# Shaping a minibinder against a bacterial universal stress protein

The target, a bacterial universal stress protein or one domain of it, has the sequence: MFKHILVPVDGSPTSMLAVNKAIGLAKAFGSAVTALYVLDPYPFTGVGADFAYGQAQYLSAATAEANAALEAVRQAMHEAQIEAQVLIGEGHAVHEGVVQAIEKTGADLVVMGSHGRRGLEKLMLGSVAQRVLSAVHIPVLVVRQ

The starting design, an 89-residue minibinder, has the sequence: DPDLRIRPGEVPNESLKFPPEDGDPAKIVRVNPYQPLDEDGTPYARYLIIDRKYMTDEVYEAALAVARVLAEQDGREFDAKRVRVVDVN

The predicted pose of the binder on its target:
């Protein structure tokens, strides 16, 4: 049924909830899992003379954050003994990275949290989830607490 | 059923979007996340909703399979009535 599950993550508790739900689904369906962290490699626009220095420091910190988020996920997937991998994708927006990862992995299900790191309202769907739901053509399971 | 009406930006505790057959990605199932009611009037925190427009046997069986796994993960008893096929306005 679902052969390959894609899980966008950002280090938030909601993204870890999505990982745990995906692990359970993968065990039930015999699915492979790819955990995806989307990194924006070029967030600065119109920045003056300090652009090159700020860019290098940004990329170093962003990569460290991506690796930290993915390490926790890799440990969870390894402990669950499922076929799994982690992936750093690139995109100016997360939904762009998700679309590219679906094409690259052949995923047939996305499992994601309703909110990212800065989700403030339990009653509203976060902007990333709304954009993913509008951009992808495979089933998307959205989870929240 | 007024508790199953969809509002912009609303999502249930779990929701499963299936691709639209006509290729329009804006046609997704969204449900009220605020405590849809069971047949006896008890608030239900977790429904998986299928828009009848996108309903097939494959979609329904997939939704049941997902709901069964989610129930086991949450320590809940599986109940097929928690997968509902509705008309979405």
């Amino acid at each position: 049924m679902f052969k390959h599950i894609l899980v966008p993550v950002d280090g938030s508790p909601t993204s870890m909830l999505a990982v745990n739900k995906a692990i359970g689904l993968a065990k039930a369906f015999g699915s492979a899992v790819t955990a995806l962290y989307v990194l924006d490699p070029y967030p600065f626009t119109g920045v003056g003379a300090d652009f090159a220095y700020g860019q290098a420091q940004y990329l170093s910190a962003a990569t460290a954050e991506a690796n930290a988020a993915l390490e926790a996920v890799r440990q969870a997937m390894h402990e669950a003994q499922i076929e799994a991998q982690v992936l750093i994708g690139e995109g100016h927006a997360v939904h762009e990275g998700v679309v590219q990862a679906i094409e690259k992995t052949g995923a047939d299900l996305v499992v994601m949290g309703s909110h990212g790191r800065r989700g403030l309202e339990k009653l509203m769907l976060g902007s990333v989830a709304q954009r993913v739901l509008s951009a992808v053509h495979i089933p998307v399971l959205v989870v929240r607490q | 059923d007024p508790d199953l009406r969809i509002r912009p930006g609303e999502v249930p505790n779990e929701s499963l979007k299936f691709p639209p057959e006509d290729g329009d990605p804006a046609k997704i199932v969204r449900v009220n996340p605020y405590q849809p009611l069971d047949e006896d009037g008890t608030p239900y925190a977790r429904y998986l909703i299928i828009d009848r427009k996108y309903m097939t046997d494959e979609v329904y069986e997939a939704a049941l399979a997902v709901a069964r796994v989610l129930a086991e993960q949450d320590g809940r008893e599986f109940d097929a009535k928690r997968v509902r096929v509705v008309d979405v306005n």

The site has two neighboring parts. A binder strand pairs with the target strand running from Val140 to Arg144, and a binder helix lies against the target's Phe2 and its helical residues Lys21, Leu25, Ala28 and Phe29. All structures and binding effects described here are predictions, and none has been measured. Each mutant is made from the best design so far and compared with it.

## The binder helix and its surroundings

The first mutant combines L16Y, Y34R and Q73K, and it is computed to be unfavorable. Before the change, binder Leu16 rests on target Leu141, binder Gln73 hydrogen-bonds to the backbone of target Asn20 and Lys21, and binder Tyr34 makes no lasting contact. The mutant cannot be placed reliably on the target. A lysine at 73 might repel target Lys21, but no single substitution can be blamed.

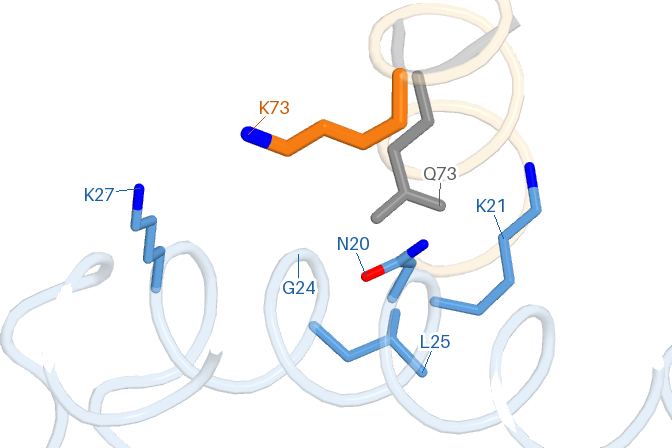
Q73K is shown near target Asn20, Lys21 and Gly24, with the old side chain gray, the new one orange and target residues blue. In every panel, a dashed line is a polar contact in that particular model; the text goes by what most predictions agree on, which may be fewer bonds.

E61A is predicted to be helpful and is carried forward. Both glutamate and alanine at this helix position only graze target Met1. The binder shifts on the target, and its Ala62 loses contact with Met1. Alanine generally suits helices, but the contacts themselves do not explain the gain.

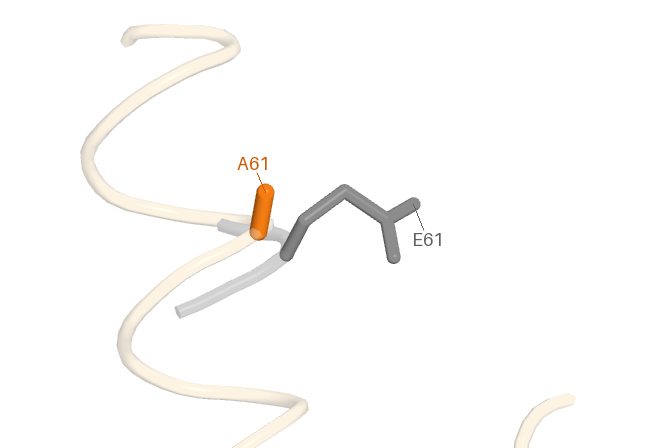
E61A is shown with no target residue near enough to draw.

F78L is computed to be strongly unfavorable. Binder Phe78 sits in a loop with no persistent target contact, yet with leucine there the complex has no dependable arrangement. The ring may support the binder's own fold.

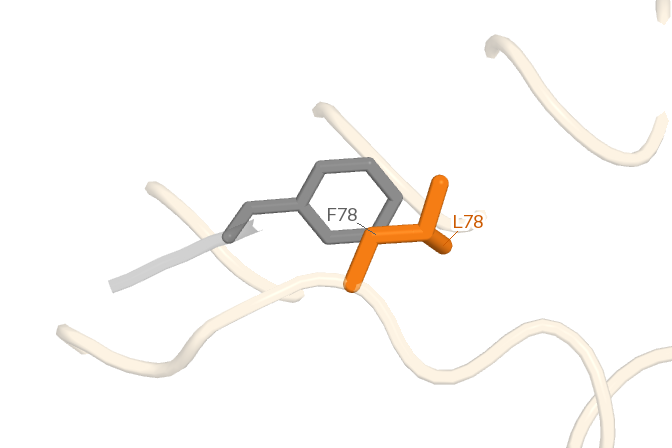
F78L is shown without target residues, as none lies close enough.

## The paired strands and the helix beside them

For K17F, the predicted effect is very helpful, and this mutant becomes the best design so far. Binder Lys17 pairs through its backbone with target Val140 and lies against target Leu133. Phenylalanine keeps both interactions and also reaches target Leu125 and Val142. These three aliphatic side chains form a greasy patch, which probably suits an aromatic ring better than a charged amine. Nearby, binder Pro20 gains a backbone hydrogen bond to target His137.

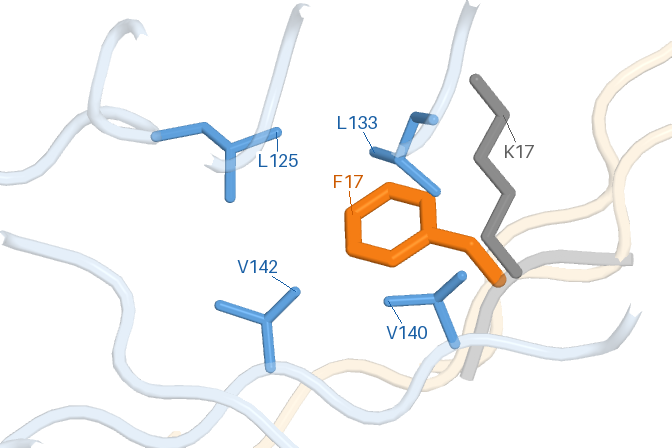
K17F is shown with target Leu125, Leu133, Val140 and Val142.

Together, N13Y, F18H and V66I are predicted to be very harmful. Binder Asn13 pairs with the backbone of target Arg144, whereas tyrosine only brushes that end of the strand. Histidine at 18 keeps the contact with target Pro139, and isoleucine at 66 trades target Phe29 for Leu25. Binder Phe17 also loses target Leu125. Frayed strand pairing is a plausible cause, though the three effects cannot be separated.

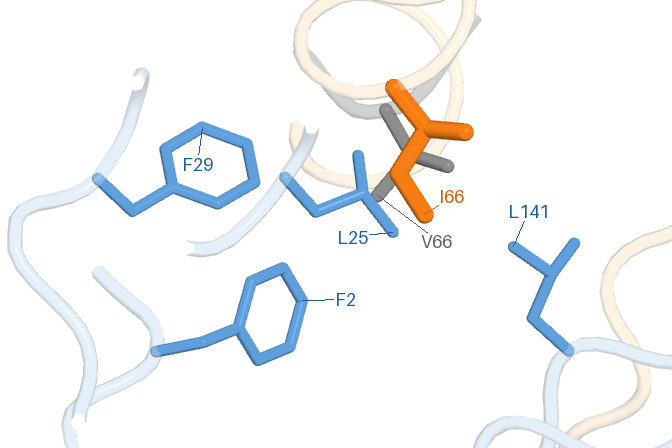
V66I is shown with target Phe2, Leu25, Phe29 and Leu141.

The combination of K27R, Y47L and V59E is computed to be favorable, and all three are kept. None of these positions holds a steady contact with the target, before or after. Elsewhere, binder Ala62 gains target Phe2 and binder Val66 gains target Leu141, while Phe17 slips off target Leu125 and Pro20 loses its hydrogen bond. The benefit seems indirect, perhaps a better seating of the helix.

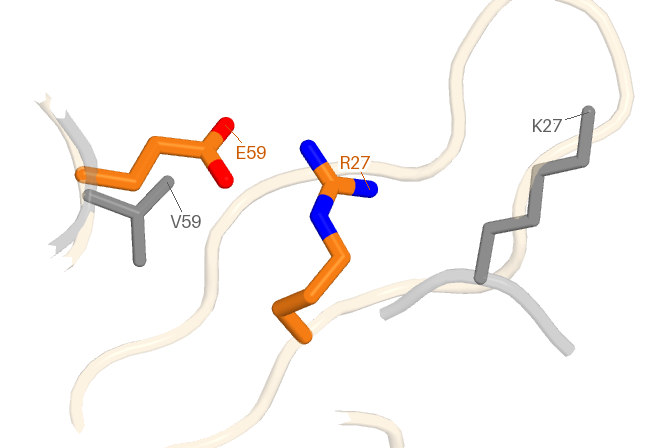
K27R and V59E are shown with the old binder laid onto the new pose and no target residue in drawing range.

V11E is computed to be unfavorable. In the loop before the binder strand, Val11 lies against target Leu125. Glutamate gives up this contact and forms a salt bridge with target Arg144. An exposed ion pair competes with water and may be worth too little to offset the change.

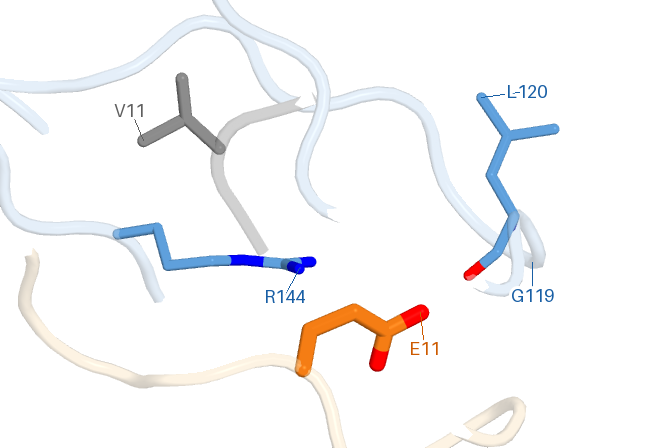
V11E is shown with target Gly119, Leu120 and Arg144, the old binder laid onto the new pose.

A mutant carrying E14Q and V66F is predicted to be severely harmful. Glutamine at 14 loses the salt bridge to target Lys21, stays against target Val143 and adds a hydrogen bond to the backbone of target Arg144. Phenylalanine at 66 keeps the valine's neighbors, target Phe2, Leu25, Phe29 and Leu141, and reaches Leu109 too. Either the lost charge or crowding by the ring could be responsible.

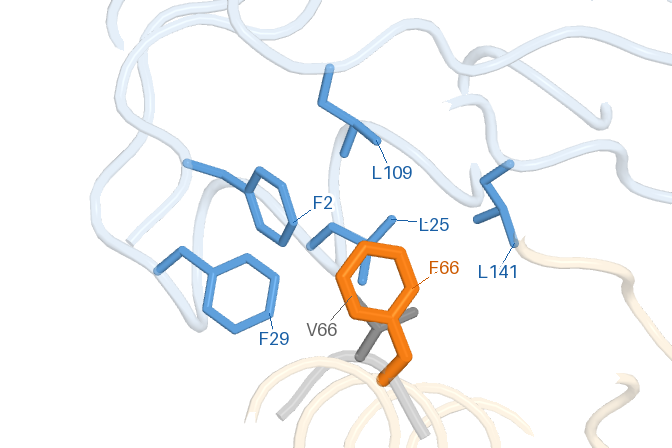
V66F is shown among target Phe2, Leu25, Phe29, Leu109 and Leu141.

The pair P33I and Q73N is predicted to be helpful, giving a new best design so far. Binder position 33 lies in a second strand and has no regular target contact with either residue. Gln73 hydrogen-bonds to the backbone of target Asn20 and leans on Lys21, while the shorter asparagine just skims target Gly24. Binder Leu70 now reaches target Leu25. The helix may settle better, or removing proline may steady the binder's strand, and neither substitution is tested alone.

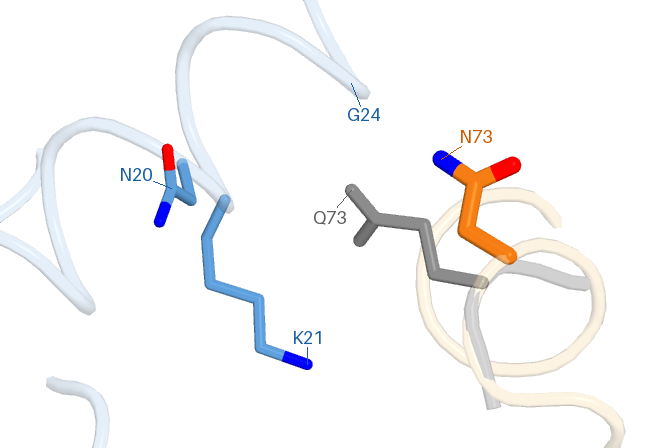
Q73N is shown with target Asn20, Lys21 and Gly24.

E14R with L16W is computed to be highly unfavorable. Arginine at 14 replaces the salt bridge to target Lys21 with a meeting of like charges. Binder Leu16 rests on target Leu141, and tryptophan spreads onto Phe2, Leu109 and Pro139 as well. Touching more residues need not mean fitting better, since a bulky ring can also wedge surfaces apart.

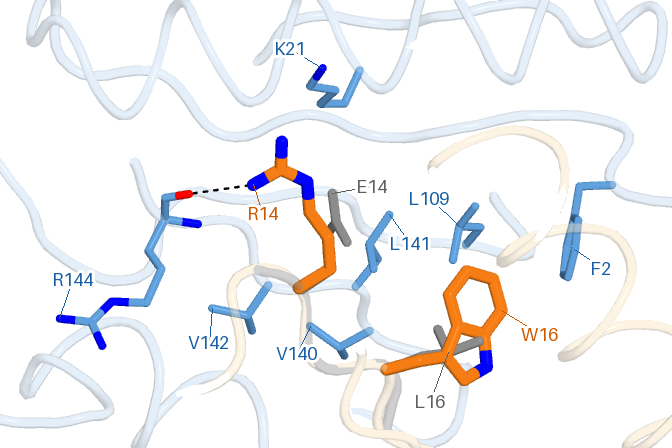
E14R and L16W are shown with target Phe2, Lys21, Leu109 and Leu141 among their neighbors.

The prediction for L70Y is that it is harmful. In the binder helix, Leu70 fits against target Lys21, Leu25 and Leu141, but tyrosine retains only Lys21. Binder Ala62 and Val66 also lose target Phe2 and Phe29, respectively. The long, flat side chain apparently cannot fill the leucine's place and disturbs the packing along the helix.

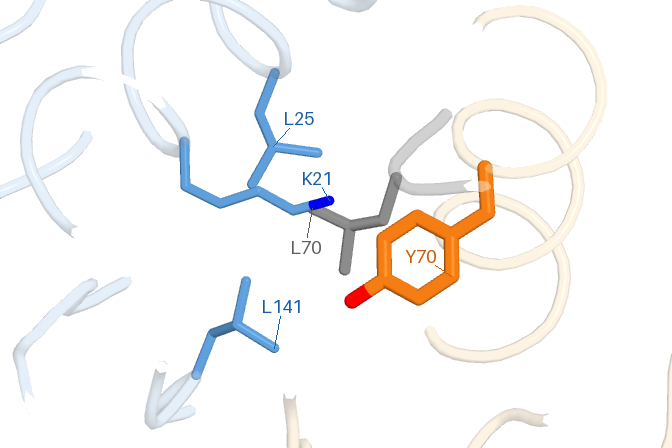
L70Y is shown with target Lys21, Leu25 and Leu141.

S15I is predicted to be harmless but brings no clear gain, so serine stays. Both residues pair with target Val142 through backbone hydrogen bonds, which probably explains why the side chain matters little here.

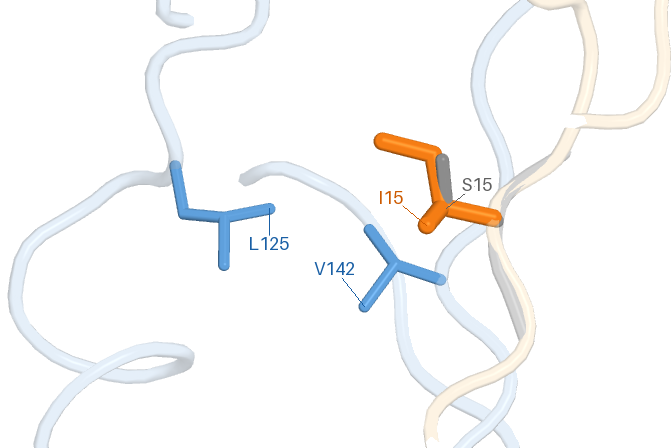
S15I is shown with target Leu125 and Val142.

The triple mutant P12T, F17H and L70K is computed to be unfavorable. Threonine loses the faint contact of binder Pro12 with target Arg144. Histidine at 17 keeps the strand pairing and target Leu133 and Val142, but not Leu125, which Phe17 again touches in the best design so far. Lysine at 70 leaves target Leu25 and Leu141, and the salt bridge from binder Asp74 to target Lys21 disappears. Making two hydrophobic contact positions more polar is a likely cause, although their shares are unknown.

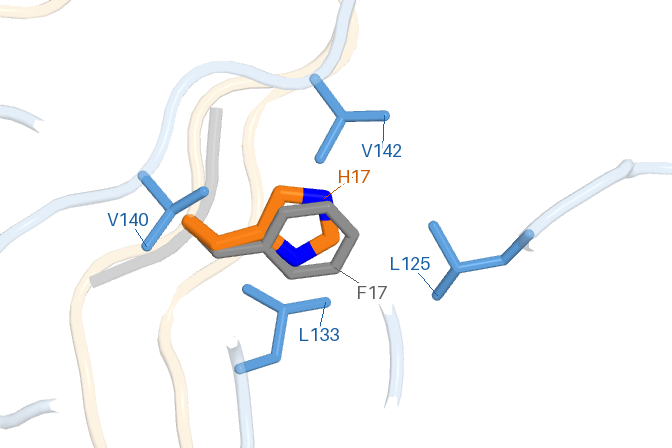
F17H is shown with target Leu125, Leu133, Val140 and Val142.

On its own, E14R is computed to be neutral and is not kept. Arginine again loses the salt bridge and brings its charge near target Lys21, while staying on Val143 and hydrogen-bonding to the backbone of Arg144. The salt bridge therefore appears dispensable. This points to L16W as the main problem in the earlier pair and, less directly, casts suspicion on V66F in the mutant with E14Q.

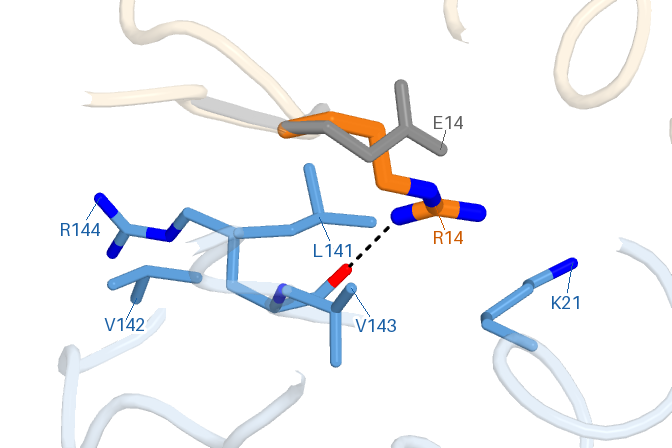
E14R is shown with target Lys21, Val143 and Arg144 among its neighbors.

## The flanking loops and the helix face

P20Q is predicted to be harmless, with no benefit, and proline remains. Either residue in this binder loop only brushes target His137, so there is little side-chain contact to gain or lose.

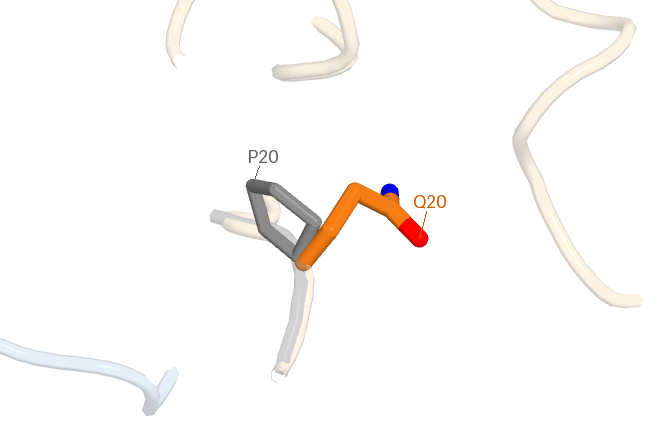
P20Q is shown with no target residue close enough to appear.

P12Y is predicted to be harmful. Proline and tyrosine both make only glancing contact with target Arg144. In the mutant, however, binder Arg30 comes near that same positive residue, and binder Leu70 loses target Leu25. Proline's rigidity may help hold the loop leading into the strand.

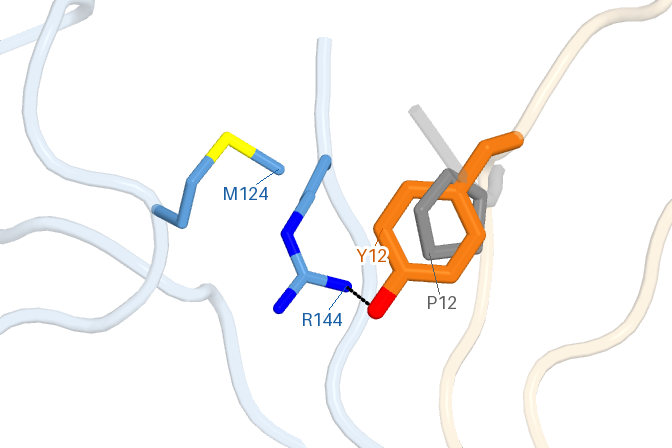
P12Y is shown with target Met124 and Arg144.

The computed effect of V66L is neither favorable nor unfavorable, and valine is retained. Leucine keeps target Phe2 and Leu141 and exchanges Phe29 for Leu109. This hydrophobic hollow seems to accept a slightly larger aliphatic side chain without rewarding it.

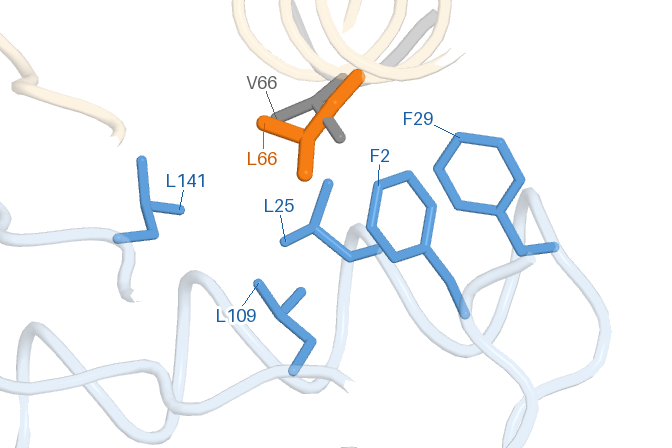
V66L is shown among target Phe2, Leu25, Phe29, Leu109 and Leu141.

V11K is predicted to make little difference and is not adopted. In the best design so far, binder Val11 only skims target Glu121, Lys122 and Arg144. Lysine hydrogen-bonds to the backbone of Glu121 and lies along Arg144 despite their like charges, effects that may cancel. Since glutamate fares worse here, albeit in an earlier design, charge pairing with Arg144 is a poor guide to this position.

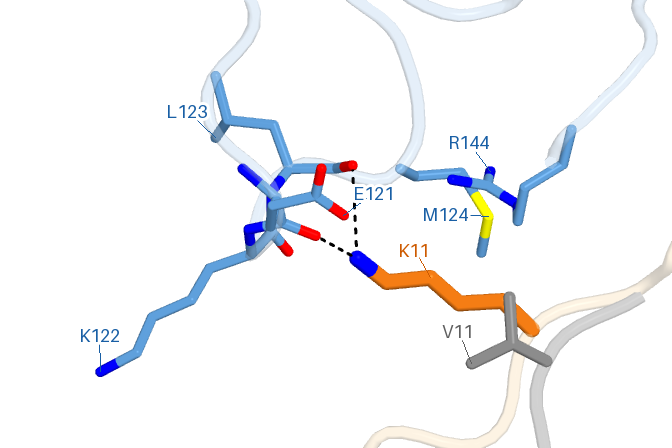
V11K is shown with target Glu121, Lys122 and Arg144 among its neighbors.

A mutant with P20N, A65T and V69A is computed to be unfavorable. Asparagine at 20 gains a backbone hydrogen bond to target His137, and threonine at 65 keeps the alanine's contact with target Phe29. Binder Val69 spans target Leu25, Ala28 and Phe29, but alanine reaches only Phe29. That lost packing is a reasonable explanation, though V69A is not isolated.

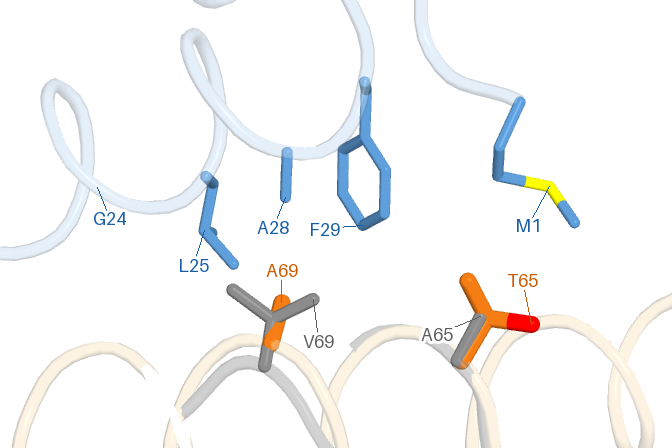
V69A and A65T are shown with target Met1, Gly24, Leu25, Ala28 and Phe29.

## What the target asks of a binder

The best design overall carries K17F, K27R, P33I, Y47L, V59E, E61A and Q73N. It is computed to be much more favorable than the start, with a confidently modelled interface, and its sequence is: DPDLRIRPGEVPNESLFFPPEDGDPARIVRVNIYQPLDEDGTPYARLLIIDRKYMTDEEYAAALAVARVLAENDGREFDAKRVRVVDVN

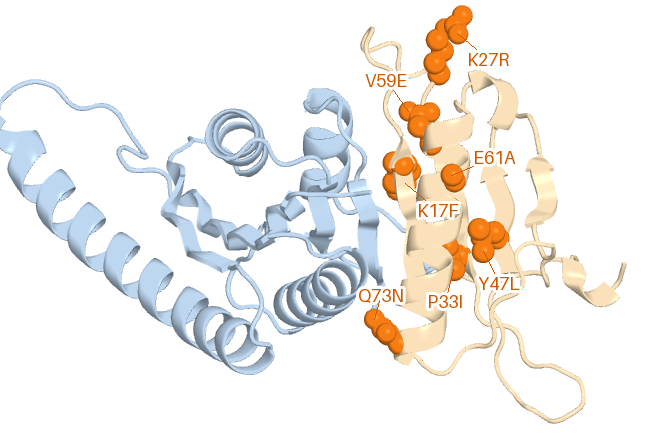
The final complex is shown with the target pale blue, the binder pale orange and the side chains that differ from the start as orange spheres.

The predictions favor a binder strand whose backbone at positions 13, 15 and 17 pairs with target Arg144, Val142 and Val140. The clearest side-chain preference is for phenylalanine at 17, over target Leu125, Leu133 and Val142. Leucine suits position 16, against target Leu141, while binder Phe18 and Pro19 cover the target loop from Val136 to Pro139.

On the binder helix, the predictions favor compact nonpolar side chains: valine or leucine at 66, leucine at 70 and probably valine at 69. Together they cover target Phe2, Leu25, Ala28, Phe29 and Leu141. Binder Pro12 and Phe78 are best retained despite making little or no contact, whereas positions 14, 15 and 20 tolerate the single substitutions tried.

The changes to avoid are tyrosine at 70, tryptophan at 16, glutamate at 11 and, less certainly, phenylalanine at 66 or polar residues at 17 and 70. In these models, a close hydrophobic fit beside the paired strands appears to count for more than added bulk or a surface salt bridge.